The target is a bacterial HicA family toxin from a type II toxin-antitoxin system: MLKNISWRKLVQKFKRLGFDGPYSGGRHLFMVKKELKVRIPNPHRGDISKHLVAEILKQSGISMSDWESV

The starting binder is a nanobody (VHH): QVQLVETGGGLVQPGGSLRLSCTASGFPLELSLMHWVRQAPGKGLEWLSSIEAYSGDTSYADSVKGRFTISRDNAKNTLYLQMNSLQPDDTAVYFCAREPWVSRGGLFDYWGQGTQVTVSS

In silico complex, binder last:
Amino acid sequence: MLKNISWRKLVQKFKRLGFDGPYSGGRHLFMVKKELKVRIPNPHRGDISKHLVAEILKQSGISMSDWESV
Amino acid sequence: QVQLVETGGGLVQPGGSLRLSCTASGFPLELSLMHWVRQAPGKGLEWLSSIEAYSGDTSYADSVKGRFTISRDNAKNTLYLQMNSLQPDDTAVYFCAREPWVSRGGLFDYWGQGTQVTVSS
Repeated sequence: MLKNISWRKLVQKFKRLGFDGPYSGGRHLFMVKKELKVRIPNPHRGDISKHLVAEILKQSGISMSDWESV
Repeated sequence: QVQLVETGGGLVQPGGSLRLSCTASGFPLELSLMHWVRQAPGKGLEWLSSIEAYSGDTSYADSVKGRFTISRDNAKNTLYLQMNSLQPDDTAVYFCAREPWVSRGGLFDYWGQGTQVTVSS
């Protein structure tokens, strides 16, 4: 079940899923794995909503089961 | 499935106004960075404006600043472009486009069919 998560935990989960970063692309941070480039929400905005997490997972093709295993 | 449908184009006299609409389905506009772009006859794509996910912070190209206003209605899942003080060189096909959170090399992952705006006496 998706929950709101901290910026730090979001980044940690992506690292565990094999993404590198975060890197700076100017106004935005991003993480990369192969051809995928994931824009990371701004760290100064509090917790990341579960709805945004769901959209990012949908766009990346990461399964809920993989997301929850890390 | 993601769809974007632009409407509201047409023929208008110089100095006139139009409001374009872009209705989104398959995703909530509030979660996306959305853009308006246009393509004039015989030219490449020109970026016009963007609105940020959540905050709604807006940005404009210098060529349209002060004349065009981007906005969205999250309840209707619709993006708008209010265009004032239109001139003949604003004649173009106008597109709304989504910038994804996850990119596979492109700037935009979806855009609509476009709506024609013609400014002529």

Residues are numbered sequentially along each chain, not by an antibody scheme. The target site combines a strand (Leu36 to Arg39), a helical face (including Leu52, Glu55, Ile56 and Gln59) and neighbouring loops. The binder's CDR3 loop pairs with the strand through backbone hydrogen bonds, from its Trp101 to target Arg39 and its Ser103 to target Lys37. All structures and changes in binding are computed predictions, unconfirmed by measurement. Each round mutates the incumbent, the best design so far.

## Round 1: S103E

S103E is predicted to make the binder stickier toward the target. Glutamate keeps serine's backbone hydrogen bond with target Lys37, and its longer side chain adds packing and a salt bridge with that lysine. This fuller contact may outweigh losses elsewhere, including the salt bridge from binder Arg98 to target Glu55. The variant becomes the incumbent.

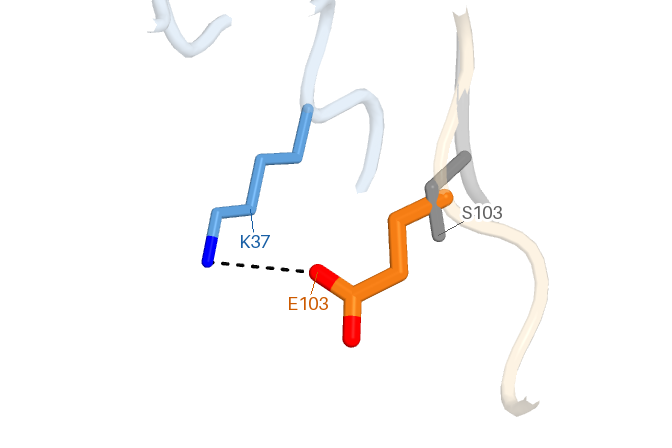
S103E beside target Lys37, with the old side chain gray, the new one orange and the target blue. In every panel, a dashed line is a polar contact in that particular model; the description keeps to bonds found in a majority of the models.

## Round 2: W101Y

According to the structural model, W101Y decreases binding. Binder Trp101 spans strand and helix, lying against target Arg39, Pro41, Leu52, Ile56 and Gln59. Tyrosine preserves the backbone hydrogen bonds but loses Pro41, suggesting that a single ring covers this largely hydrophobic surface less well. Tryptophan stays.

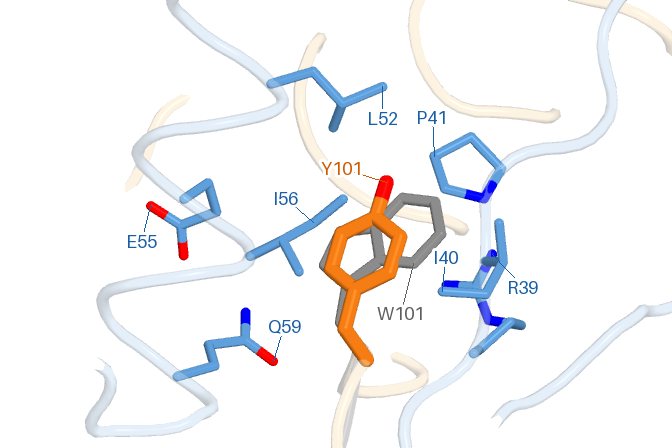
W101Y among target Arg39, Pro41, Leu52, Ile56 and Gln59.

## Round 3: L33W

With L33W, predicted affinity is about flat. This CDR1 side chain trades contact with target Arg39 for target His28, while binder Glu52 and Glu99 gain hydrogen bonds to target Asn42 and His28, respectively. The exchange appears roughly even, and the incumbent stands.

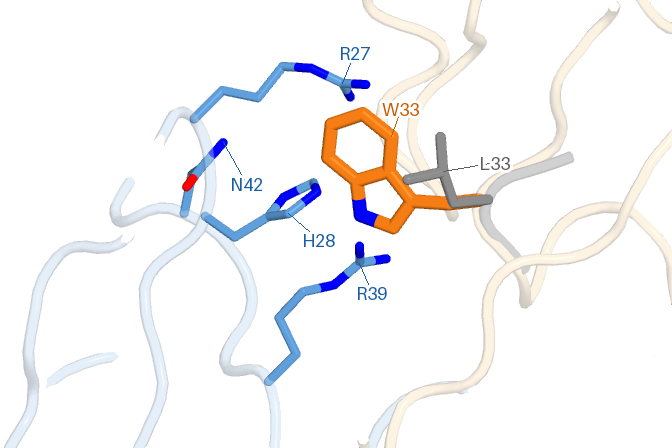
L33W near target Arg27, His28, Arg39 and Asn42.

## Round 4: L33W/E103T

In the computed complex, L33W/E103T binds less favorably than the incumbent. Binder Trp33 touches target His28 and Arg39, while binder Thr103 keeps the backbone bond and packing with target Lys37 but loses the salt bridge. Since L33W alone is neutral, the cost probably comes from threonine or its combination with tryptophan. Neither is kept.

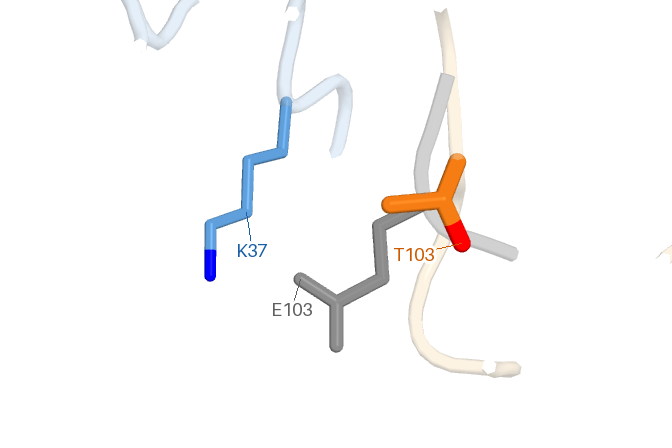
E103T beside target Lys37.

## Round 5: E30D/A53V

E30D/A53V renders the modelled binder stickier. Neither position, in CDR1 and CDR2 respectively, makes steady target contact before or after, although binder Pro28 now rests against target Glu55. An adjustment of loop shape is possible, but neither mutation can be credited individually. Both enter the incumbent.

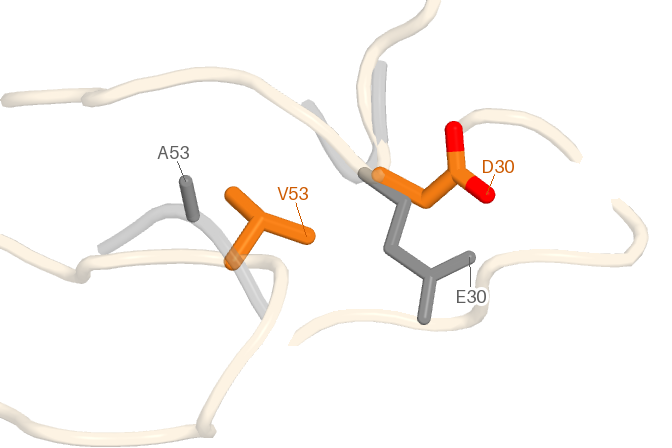
E30D/A53V, with no target residue close enough to draw.

## Round 6: W101K/R104S

The model indicates that W101K/R104S greatly decreases binding, and the variant cannot be placed reliably on the target. A flexible, charged lysine replaces the binder's broad aromatic ring, and serine replaces the arginine that bonds to the backbone of target Gln59. Losing the ring is a plausible cause, though the two effects are not separated. The incumbent stands.

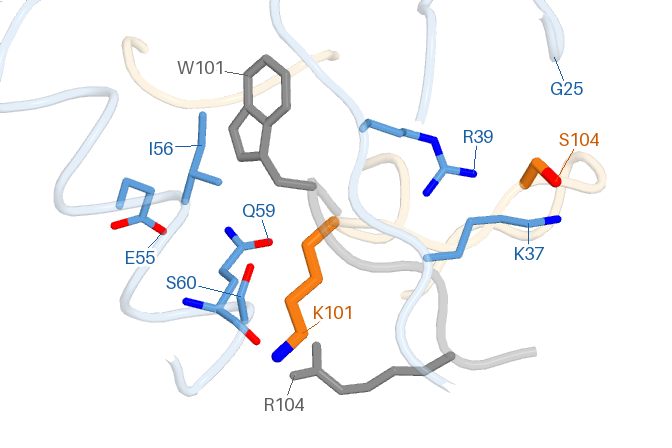
W101K/R104S laid onto the earlier design's pose, near target Lys37, Arg39, Ile56 and Gln59.

## Round 7: L29F/S55R

Predicted affinity goes up with L29F/S55R. Binder position 29, in CDR1, has no lasting target contact either way, and position 55, in CDR2, gives up its packing against target His44. Among other shifts, binder Leu33 moves from target His28 to Arg39. These contacts do not readily explain the gain. Both mutations are carried forward.

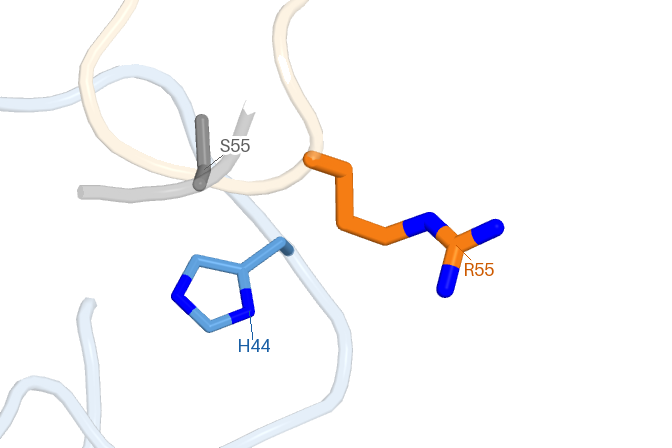
S55R near target His44.

## Round 8: P28T/W101F

In the modelled complex, P28T/W101F binds far less favorably than the incumbent. Binder Thr28 loses proline's contact with target Glu55. Binder Phe101 retains the backbone bonds and touches that glutamate but, like tyrosine, misses target Pro41. A smaller ring again seems insufficient, although P28T may share the cost. The pair is discarded.

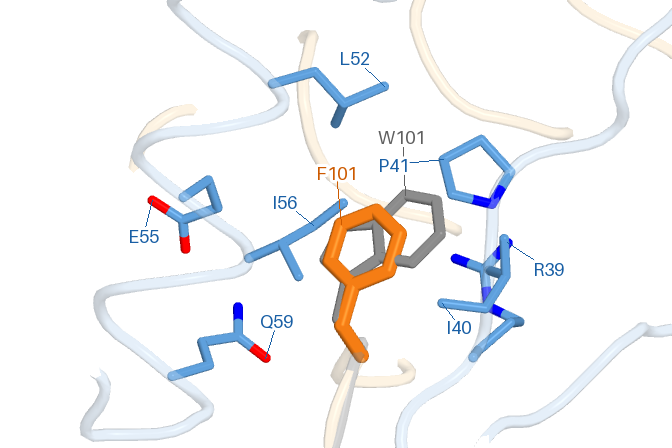
W101F among target Arg39, Pro41, Leu52, Glu55, Ile56 and Gln59.

## Round 9: E52G/V102D

E52G/V102D is expected to leave the binder far less sticky, and no dependable bound arrangement emerges. Glycine removes the CDR2 carboxylate that pairs with target Arg39. Aspartate puts a charge where binder Val102 nestles against target Gln59 and Ser60, and shedding water there could be costly. Either change may be responsible, and neither is kept.

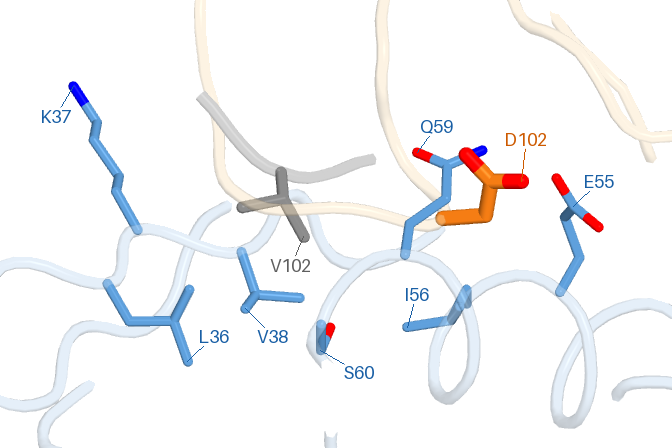
V102D laid onto the earlier design's pose, near target Leu36, Val38, Gln59 and Ser60.

## Round 10: Y54A/V102T

According to the model, Y54A/V102T sharply decreases binding. Alanine removes the CDR2 ring that lies against target His44. Binder Thr102 keeps valine's contacts, adding target Leu36 and a hydrogen bond to the target Gln59 backbone. Lost aromatic packing, greater polarity at position 102, or both may outweigh those additions. The incumbent remains.

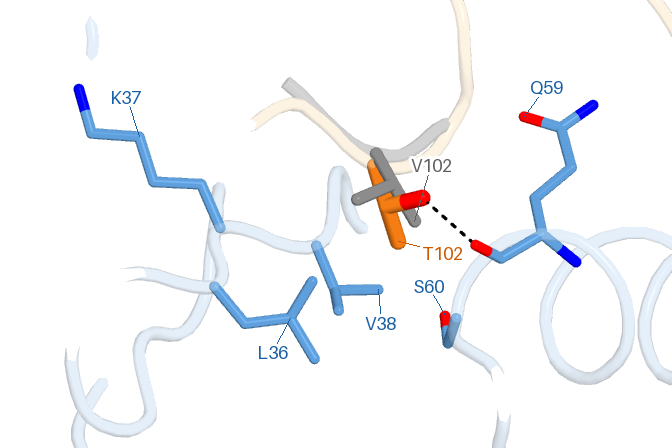
V102T among target Leu36, Lys37, Val38, Gln59 and Ser60.

## Round 11: L33D/R104T

Computed affinity stays about level with L33D/R104T. Binder Asp33 replaces packing against target Arg39 with a salt bridge, while binder Thr104 loses arginine's hydrogen bond to target Gln59. The effects may cancel, or both may be small. The pair is not adopted.

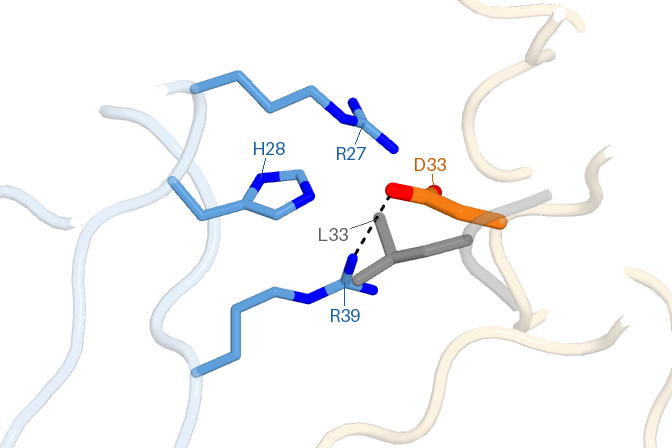
L33D near target Arg27, His28 and Arg39.

## Round 12: L33G/W101L

In the predicted complex, L33G/W101L binds far less favorably than the incumbent. Binder Gly33 has no side chain to meet target Arg39. Binder Leu101 keeps the backbone bonds and helix contacts but no longer packs against target Arg39 or Pro41. Uncovering this part of the site probably contributes to the loss, and both mutations are dropped.

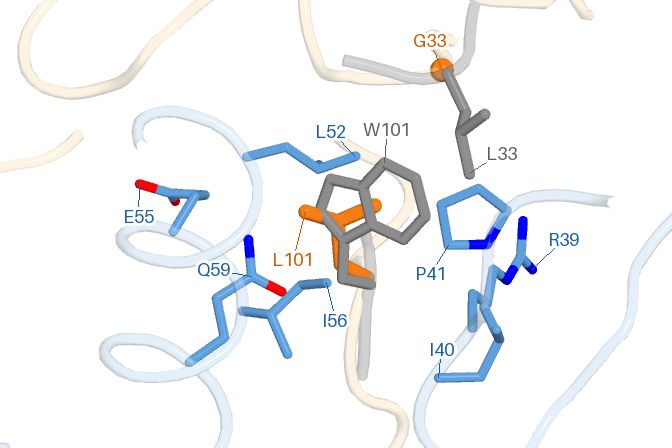
L33G/W101L near target Arg39, Pro41, Leu52, Ile56 and Gln59.

## Round 13: E103V

E103V is predicted to leave the binder about as sticky as before. Valine loses the salt bridge with target Lys37 but retains the backbone bond and packing, and binder Val102 gains contact with target Leu36. Charge at position 103 thus appears dispensable here, so the missing salt bridge alone is unlikely to explain round 4. Glutamate stays.

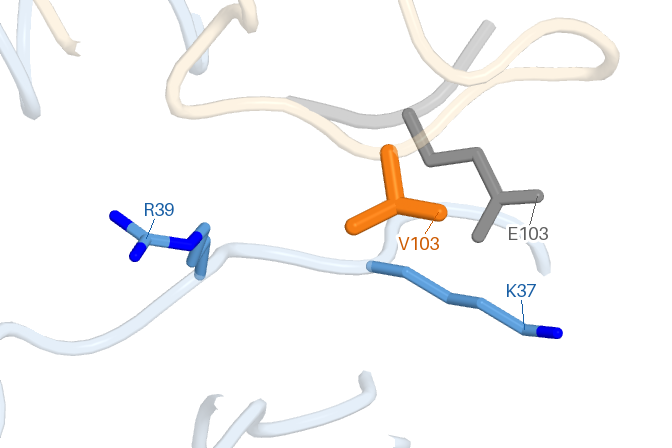
E103V beside target Lys37 and Arg39.

## Round 14: R98I

In the structural model, R98I greatly decreases binding. Binder Arg98, at the base of CDR3, only grazes target Glu55 and Gln59, and isoleucine makes no stable contact. So small a contact change does not account for the result. Arginine may support the loop's shape or complement the nearby negative charge, and it is retained.

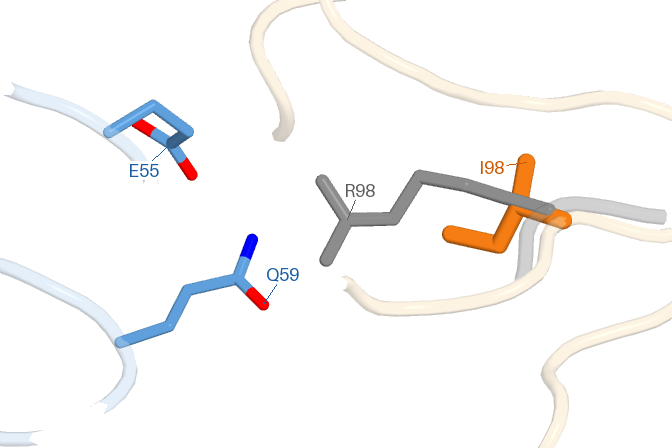
R98I near target Glu55 and Gln59.

## Round 15: L33W/E103D

For L33W/E103D, predicted affinity is essentially flat. Binder Trp33 touches target His28 as well as Arg39. Binder Asp103 keeps the backbone bond and packing with target Lys37 but switches its salt bridge to target Arg39. One positive partner apparently substitutes for the other, and the incumbent is unchanged.

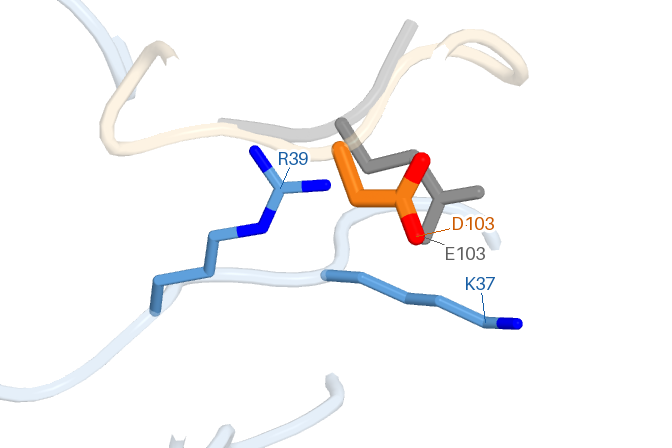
E103D beside target Lys37 and Arg39.

## Round 16: E103Y

In the computed complex, E103Y binds about as favorably as the incumbent. Tyrosine gives up the salt bridge, preserves the backbone bond and lies against target Lys37 and Arg39. Packing along these long side chains may compensate for the lost charge pairing. The mutation is not adopted.

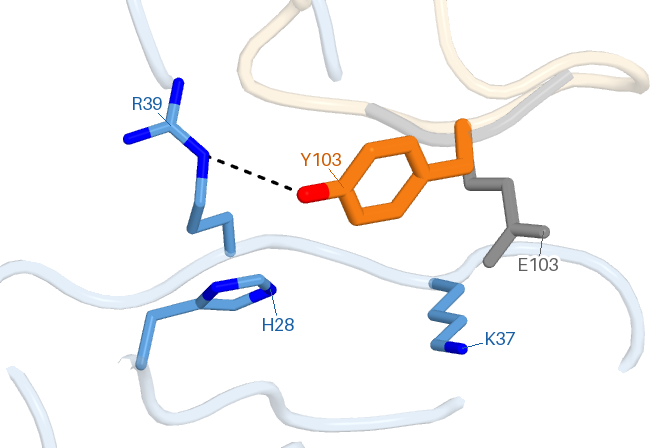
E103Y near target His28, Lys37 and Arg39.

## The final design and what the target favors

The best design comes from round 7 and carries L29F/E30D/A53V/S55R/S103E: QVQLVETGGGLVQPGGSLRLSCTASGFPFDLSLMHWVRQAPGKGLEWLSSIEVYRGDTSYADSVKGRFTISRDNAKNTLYLQMNSLQPDDTAVYFCAREPWVERGGLFDYWGQGTQVTVSS

It is predicted to bind far better than the starting nanobody, with a confidently modelled interface.

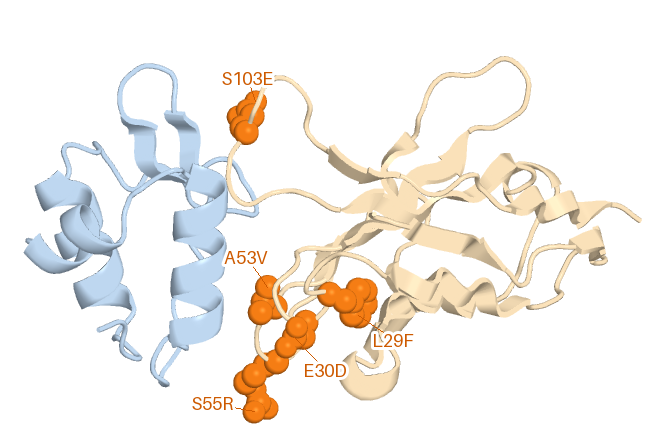
The final complex, with the target pale blue, the binder pale orange and side chains that differ from the start as orange spheres.

The predictions favor a CDR3 that pairs its backbone with target Lys37 and Arg39 and places tryptophan at binder position 101, the only residue tried there that reaches target Pro41. They also favor keeping binder Arg98, despite its sparse contacts. At binder position 103, glutamate improves on serine, and valine or tyrosine serves about as well as glutamate. Binder position 33 also tolerates varied side chains.

Around this core, binder Pro28, Leu31 and Val102 supply nonpolar packing against the target helix, binder Glu52 and Glu99 offer negative charge to target Arg39, and binder Tyr54 lays a ring against target His44, although none of these is tested alone. The predictions argue against smaller side chains at binder position 101 and isoleucine at 98. More tentatively, because the evidence comes from paired mutations, they also disfavor polar residues at 102 and threonine at 103.